# Designing a minibinder for alpha-ribazole phosphatase

The target is alpha-ribazole phosphatase: MTTIYLVRHGETFDNVRHIMQGQTHGQLNENGIKQAQELGKKLVDIHFDAYISSDLQRSFDTCKWIVGERKASQIVCTQLLRERDWGSFTGRYIPELANLNNPSEWPDDIETLDELKQRANHFLDWIKSEYPDKVILAVGHGIINKAIQSVFYDKPMNEIAVMKNADIRILQLI

The starting binder is: SQAAVNKALKEYQEAFREYREDEEENPDNPDDDDVKRRKKKMLKKLKRAWKKFKKAKKAAGLDEHLDFDIKF

Backbone model:
Amino acid sequence: MTTIYLVRHGETFDNVRHIMQGQTHGQLNENGIKQAQELGKKLVDIHFDAYISSDLQRSFDTCKWIVGERKASQIVCTQLLRERDWGSFTGRYIPELANLNNPSEWPDDIETLDELKQRANHFLDWIKSEYPDKVILAVGHGIINKAIQSVFYDKPMNEIAVMKNADIRILQLI
Amino acid sequence: SQAAVNKALKEYQEAFREYREDEEENPDNPDDDDVKRRKKKMLKKLKRAWKKFKKAKKAAGLDEHLDFDIKF
């Protein structure tokens, strides 16, 4: 049985500024670093066989502050944990997006829900294959982590509870 | 409903526009208590409008596509 401690990265400047981050690298703010350090203290008694993060800076830095700077070279990065690709919405002020609540009108360069769920399945298959019977720390993002839970529990995305910055969910793969 | 989602999104967009216009006309000054108080009130309004939008979106089943966190 493989156990995944699934984490959403800490707060960023763009979270506070209401900017659609997508697959930009992003930067943790002071609160985001504190959130990651506090989570590390809560997890201090858990032995992790591996540390995994998306290759986006906000996710990697969260993982680094959770496990400690001395262990940063042990963090495995993967693009499978990247946030949803928001295409031409990336970098935009969220309140100024004209068709935000009407997905049928979105640009065609945004990662579809099906593509997002396929990446989520690929991540779970990869973890099960690479880390049998291991305990894994995995740091990702809000929507990709929701998609991972959606495919894991076989539930629609709207039935998965929203993860706040630095929240954790525990998944046990058999 | 879609109509409730559209209304709530429009209210959020207007609150955000008002907040940005206030920042341009009244730059943040850490030594000015009146500026700080006004900005805090506008952020509360903005946070309330965003929360109302998220609630309407969830009630309409649209949060399958648009479920991201905004911090205030």
């Amino acid at each position: 049985m493989t156990t995944i401690y699934l984490v959403r990265h800490g707060e960023t400047f763009d979270n506070v500024r209401h900017i659609m981050q997508g697959q930009t690298h992003g930067q943790l703010n002071e609160n985001g670093i504190k959130q990651a350090q506090e989570l590390g203290k809560k997890l201090v008694d858990i032995h992790f066989d591996a540390y995994i993060s998306s290759d986006l800076q906000r996710s990697f830095d969260t993982c680094k502050w959770i496990v400690g700077e001395r262990k940063a070279s042990q963090i495995v990065c993967t693009q499978l944990l990247r946030e949803r690709d928001w295409g031409s919405f990336t970098g935009r002020y969220i309140p100024e997006l004209a068709n935000l609540n009407n997905p049928s009108e979105w640009p065609d360069d945004i990662e579809t829900l099906d593509e997002l769920k396929q990446r989520a399945n690929h991540f779970l298959d990869w973890i099960k294959s690479e880390y049998p019977d291991k305990v894994i720390l995995a740091v990702g993002h809000g929507i990709i982590n929701k998609a991972i839970q959606s495919v894991f529990y076989d539930k629609p995305m709207n039935e998965i509870a929203v993860m706040k910055n630095a929240d954790i969910r525990i998944l046990q793969l058999i | 409903s879609q109509a409730a989602v559209n209304k709530a999104l429009k209210e959020y967009q207007e609150a955000f526009r008002e907040y940005r216009e206030d920042e341009e006309e009244n730059p943040d000054n850490p030594d000015d208590d009146d500026v700080k108080r006004r900005k805090k009130k506008m952020l509360k309004k903005l946070k309330r409008a965003w929360k109302k939008f998220k609630k309407a979106k969830k009630a309409a089943g649209l949060d399958e596509h648009l479920d991201f966190d905004i911090k205030f």

Every structure and binding outcome here is computed, and none is measured.

## The binder's tail and first helix

If D69W is made in the binder's C-terminal tail, would you expect stronger or weaker binding? Weaker, the prediction says, than the starting design, which is our reference. Asp69 forms a salt bridge with the target's Arg8. Tryptophan is bulky and uncharged, so it cannot keep that pairing, and the mutant has no reliable placement on the target.

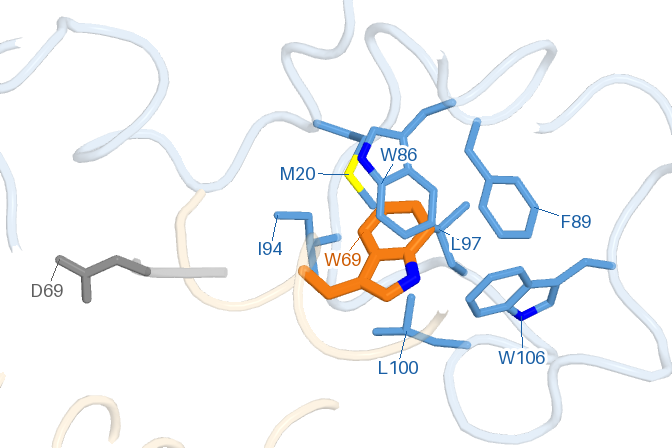
D69W, overlaid on the reference pose near the target's Met20, Trp86 and Ile94, with the old side chain gray, the new one orange and target residues blue. In every panel, a dashed line is a polar contact in that particular model; the text follows the consensus of the predictions, so the two can differ.

What is the net effect of Y12H, in the binder's first helix? A predicted loss in binding. Tyr12 hydrogen-bonds to the target's His18 and rests against both His18 and Pro95. Histidine can also form hydrogen bonds, but it is shorter and may not reach. The mutant's pose is uncertain.

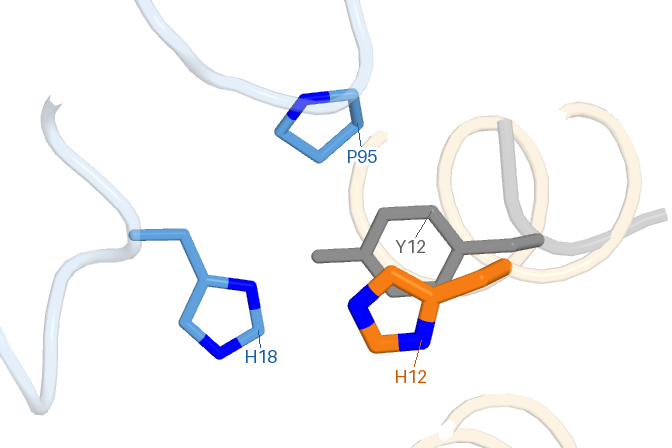
Y12H, overlaid on the reference pose beside the target's His18 and Pro95.

True or false: F68I, in the tail, favors binding? False; it is predicted to disfavor it. Phe68 sits among the target's hydrophobic Met20, Ile94, Leu100 and Ile143. Isoleucine is also nonpolar, but its smaller, branched shape probably fills this space less well, and no convincing complex emerges.

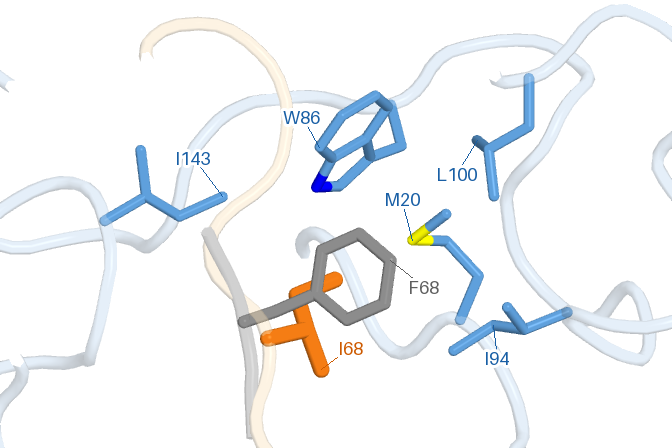
F68I among the target's Met20, Trp86, Ile94, Leu100 and Ile143.

Is binding preserved in the tail mutant I70V? Preserved and improved, by prediction. Ile70 touches the target's His18 and Ile94, while the shorter valine touches only His18. Elsewhere, the binder's Gln2 gains a hydrogen bond to the backbone of the target's Asn101, and its Lys71 loses contact with the target's Asn165. The local contacts do not explain the gain, though a smaller side chain may let the binder settle differently. I70V joins the reference.

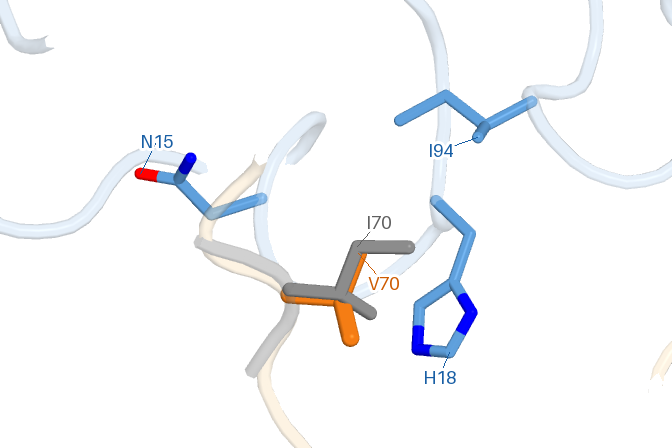
I70V beside the target's Asn15, His18 and Ile94.

## Along the first helix

What would you predict for target engagement after R20D? Probably much weaker engagement. In the reference, the binder's Arg20 lies against the target's Tyr93 and forms a salt bridge with Glu96. Aspartate is too short to cover the same surface, and its negative charge would likely repel Glu96. The mutant finds no dependable pose.

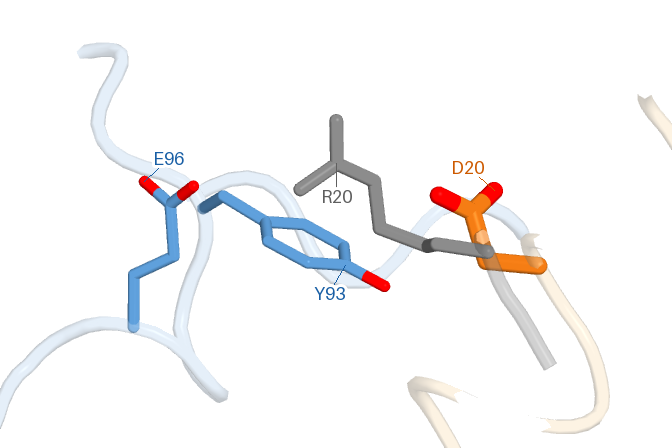
R20D beside the target's Tyr93 and Glu96.

Should Q2I go into an affinity-maturation round? No; it is predicted to undermine binding. The binder's Gln2, at the start of the helix, has its hydrogen bond to the backbone of the target's Asn101. An isoleucine side chain cannot make such a bond, which may be why the placement becomes uncertain.

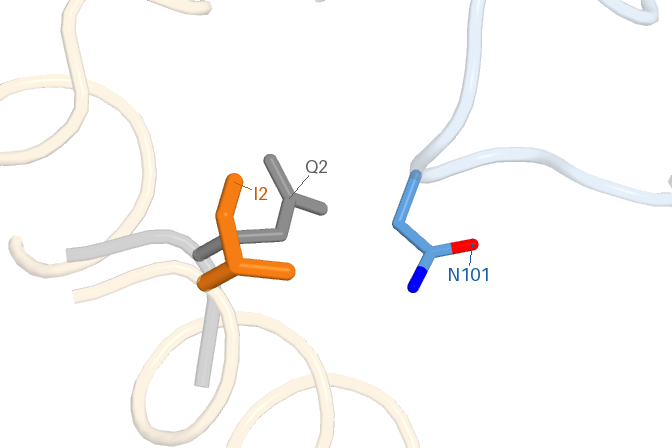
Q2I beside the target's Asn101.

Would you call L9R a stronger or weaker binder? Far weaker, as modelled. The binder's Leu9 nestles against the target's Leu100 and Asn101. Arginine brings a long, charged side chain to a spot that seems to suit a compact, nonpolar one, and the complex cannot be modelled with confidence.

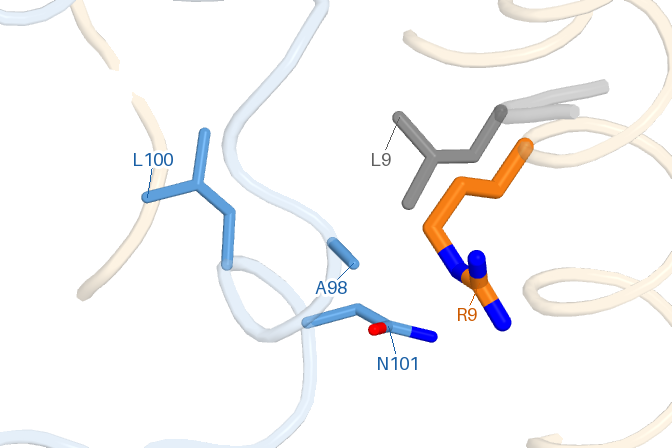
L9R near the target's Ala98, Leu100 and Asn101.

What is the net effect of Y12F? A large predicted loss, with no trustworthy pose. Phenylalanine keeps the ring that the binder's Tyr12 lays against the target's His18 and Pro95, and lacks only the hydroxyl. This points to the hydrogen bond with His18 as an important part of tyrosine's role.

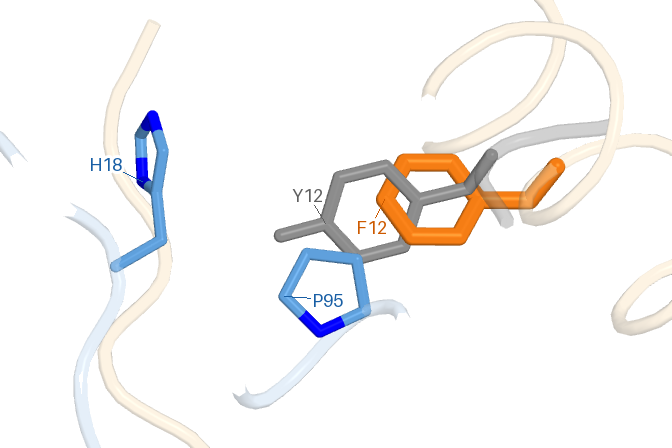
Y12F beside the target's His18 and Pro95.

True or false: Y12R favors binding? False; the prediction is strongly against it, and the pose is unresolved. Arginine can donate hydrogen bonds, but it is flexible and charged. It probably cannot copy the way tyrosine holds a polar group at the target's His18 while presenting a rigid ring to Pro95.

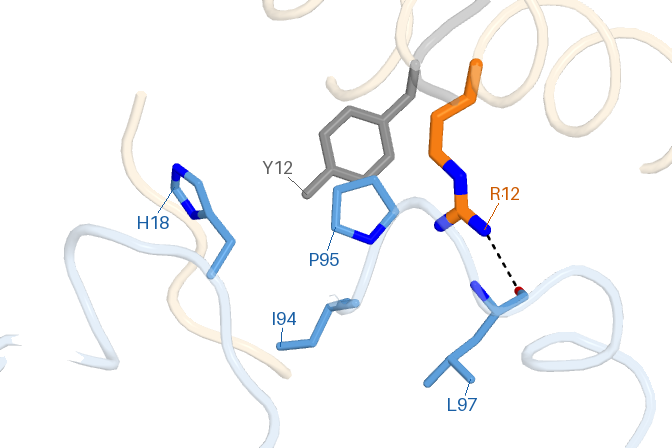
Y12R near the target's His18, Ile94, Pro95 and Leu97.

## The base of the tail

Is binding preserved in the E64Y mutant? No, it is predicted to fall. The binder's Glu64 lies against Met157 and Asn158, in a helix of the target. Tyrosine removes the charge and adds a bulky ring that may not fit there, but with no reliable mutant pose, the contacts leave the cause open.

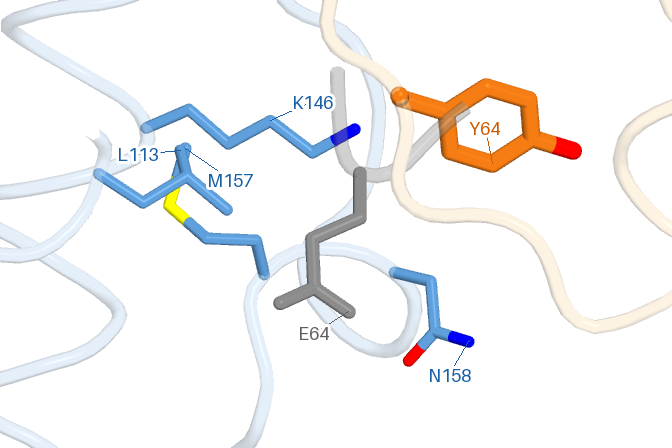
E64Y near the target's Leu113, Lys146, Met157 and Asn158.

## The helix face at His18 and Pro95

What would you predict for Y12A? Probably far weaker engagement, and the model cannot place it securely. Alanine removes both the ring and the hydroxyl that the binder offers the target's His18 and Pro95. Taken with histidine, phenylalanine and arginine, this suggests the site needs tyrosine's combination of reach, shape and hydrogen bonding.

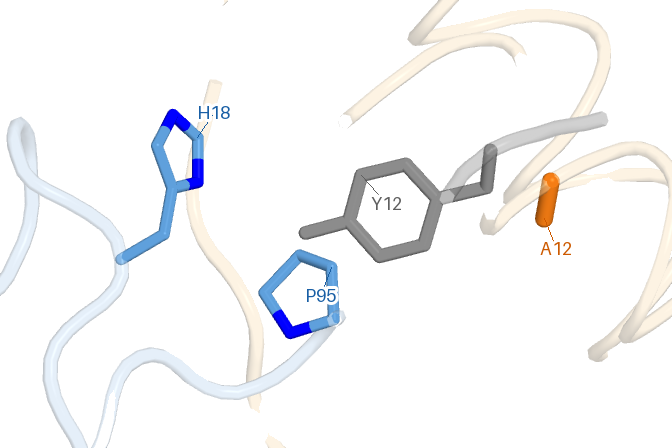
Y12A beside the target's His18 and Pro95.

Should Q13N go forward for affinity maturation? No; computed binding drops sharply, and the pose becomes doubtful. The binder's Gln13 touches the target's Pro95 and hydrogen-bonds to its backbone. Asparagine has the same amide on a chain one carbon shorter, so it plausibly falls short of that partner.

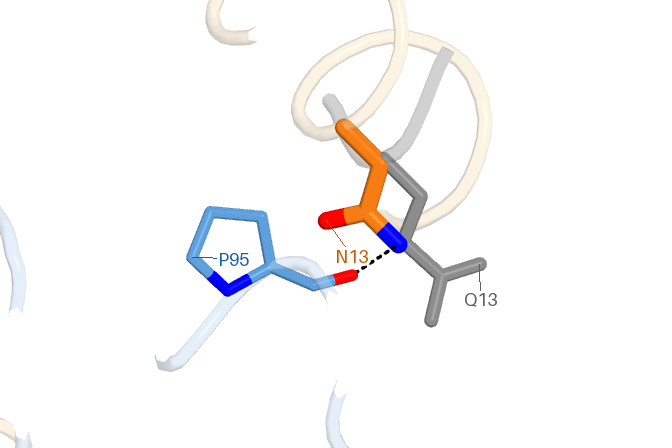
Q13N beside the target's Pro95.

## The tail near Arg84, Trp106 and Asn158

If H65E is made, would you expect stronger or weaker binding? Stronger, according to the prediction. The binder's His65 makes a backbone hydrogen bond with the target's Arg84 and touches Pro103, Trp106 and Leu113. Glutamate forms a salt bridge with Arg84 instead, staying against Pro103 and Leu113 but leaving Trp106. The new charge pair is the likeliest source of the gain.

The first helix's contacts change too. Its Tyr12 moves from the target's Pro95 to Ile94, its Gln13 trades the Pro95 backbone for those of Ile94 and Leu97, and its Arg20 leaves the target's Tyr93. H65E joins I70V in the reference.

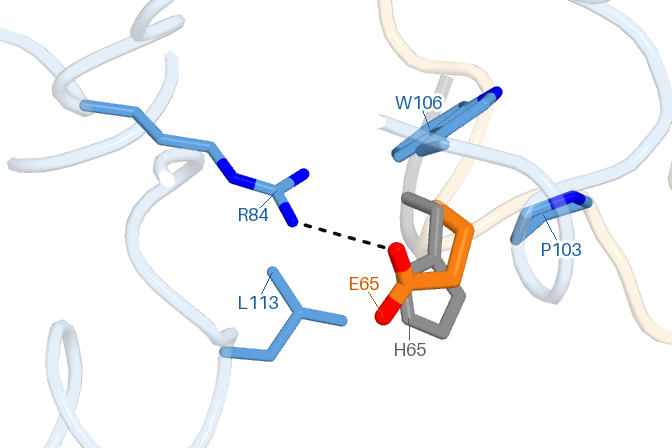
H65E among the target's Arg84, Pro103, Trp106 and Leu113.

What is the net effect of L66M? A large predicted gain. The binder's Leu66 touches the target's Asn101, Pro103 and Trp106, and methionine touches the same residues, so the local contacts alone do not explain it. An unbranched, flexible side chain may fit this surface more easily. Meanwhile, the binder's Tyr12 and Gln13 give up their recent contacts and return to the target's Pro95, and its Arg20 regains Tyr93. L66M is carried into the reference.

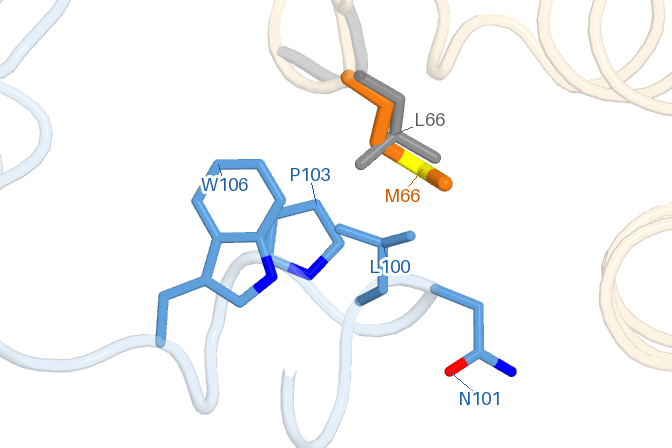
L66M beside the target's Leu100, Asn101, Pro103 and Trp106.

True or false: D63G favors binding? False; predicted binding is far weaker. The binder's Asp63 only grazes the target's Asn158, and glycine makes no consistent contact. So slight a contact hardly accounts for the loss. Glycine may instead loosen the loop that positions the tail.

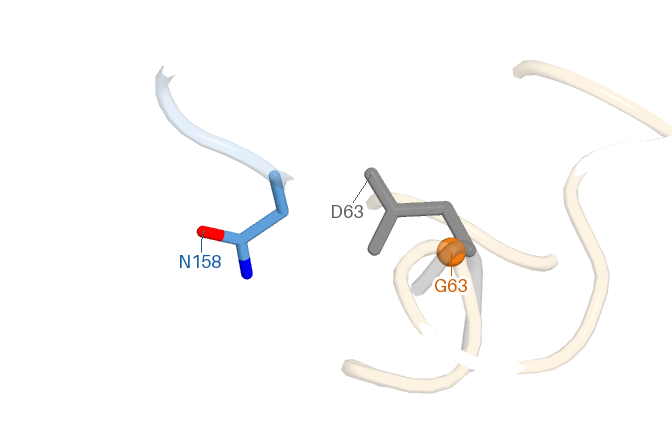
D63G near the target's Asn158.

## What the target wants

The best design carries H65E, L66M and I70V. Its predicted binding is far better than that of the start, and its interface is modelled with confidence.

Its sequence is: SQAAVNKALKEYQEAFREYREDEEENPDNPDDDDVKRRKKKMLKKLKRAWKKFKKAKKAAGLDEEMDFDVKF

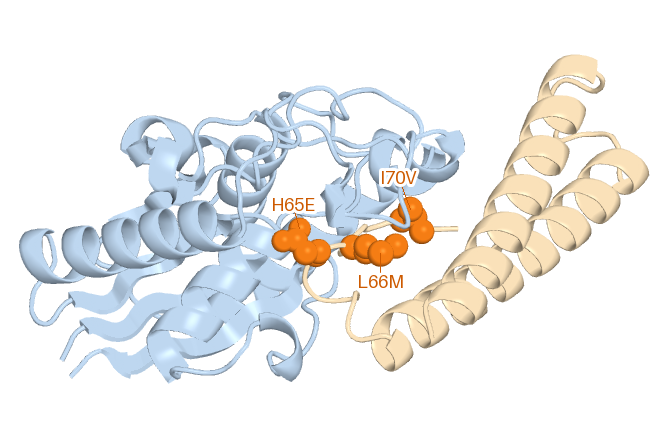
The final complex, with the target pale blue, the binder pale orange and the side chains that differ from the start as orange spheres.

On the binder's first helix, the predictions favor Tyr12 against the target's His18 and Pro95, glutamines at positions 2 and 13 to reach the target's backbone, nonpolar Leu9 against its Leu100, and positive Arg20 opposite its Glu96.

In the tail, they favor acidic side chains at positions 65 and 69, facing the target's Arg84 and Arg8. Aromatic Phe68 suits the target's hydrophobic patch around Met20, Ile94 and Leu100, flexible Met66 suits its Pro103 and Trp106, and compact Val70 suits its His18.

The predictions disfavor replacing the binder's Tyr12, shortening Gln13, making position 2 nonpolar, or putting arginine at 9 or an acid at 20. They also argue against isoleucine at 68, bulky aromatics at 64 or 69, and glycine at 63, even though that position scarcely meets the target.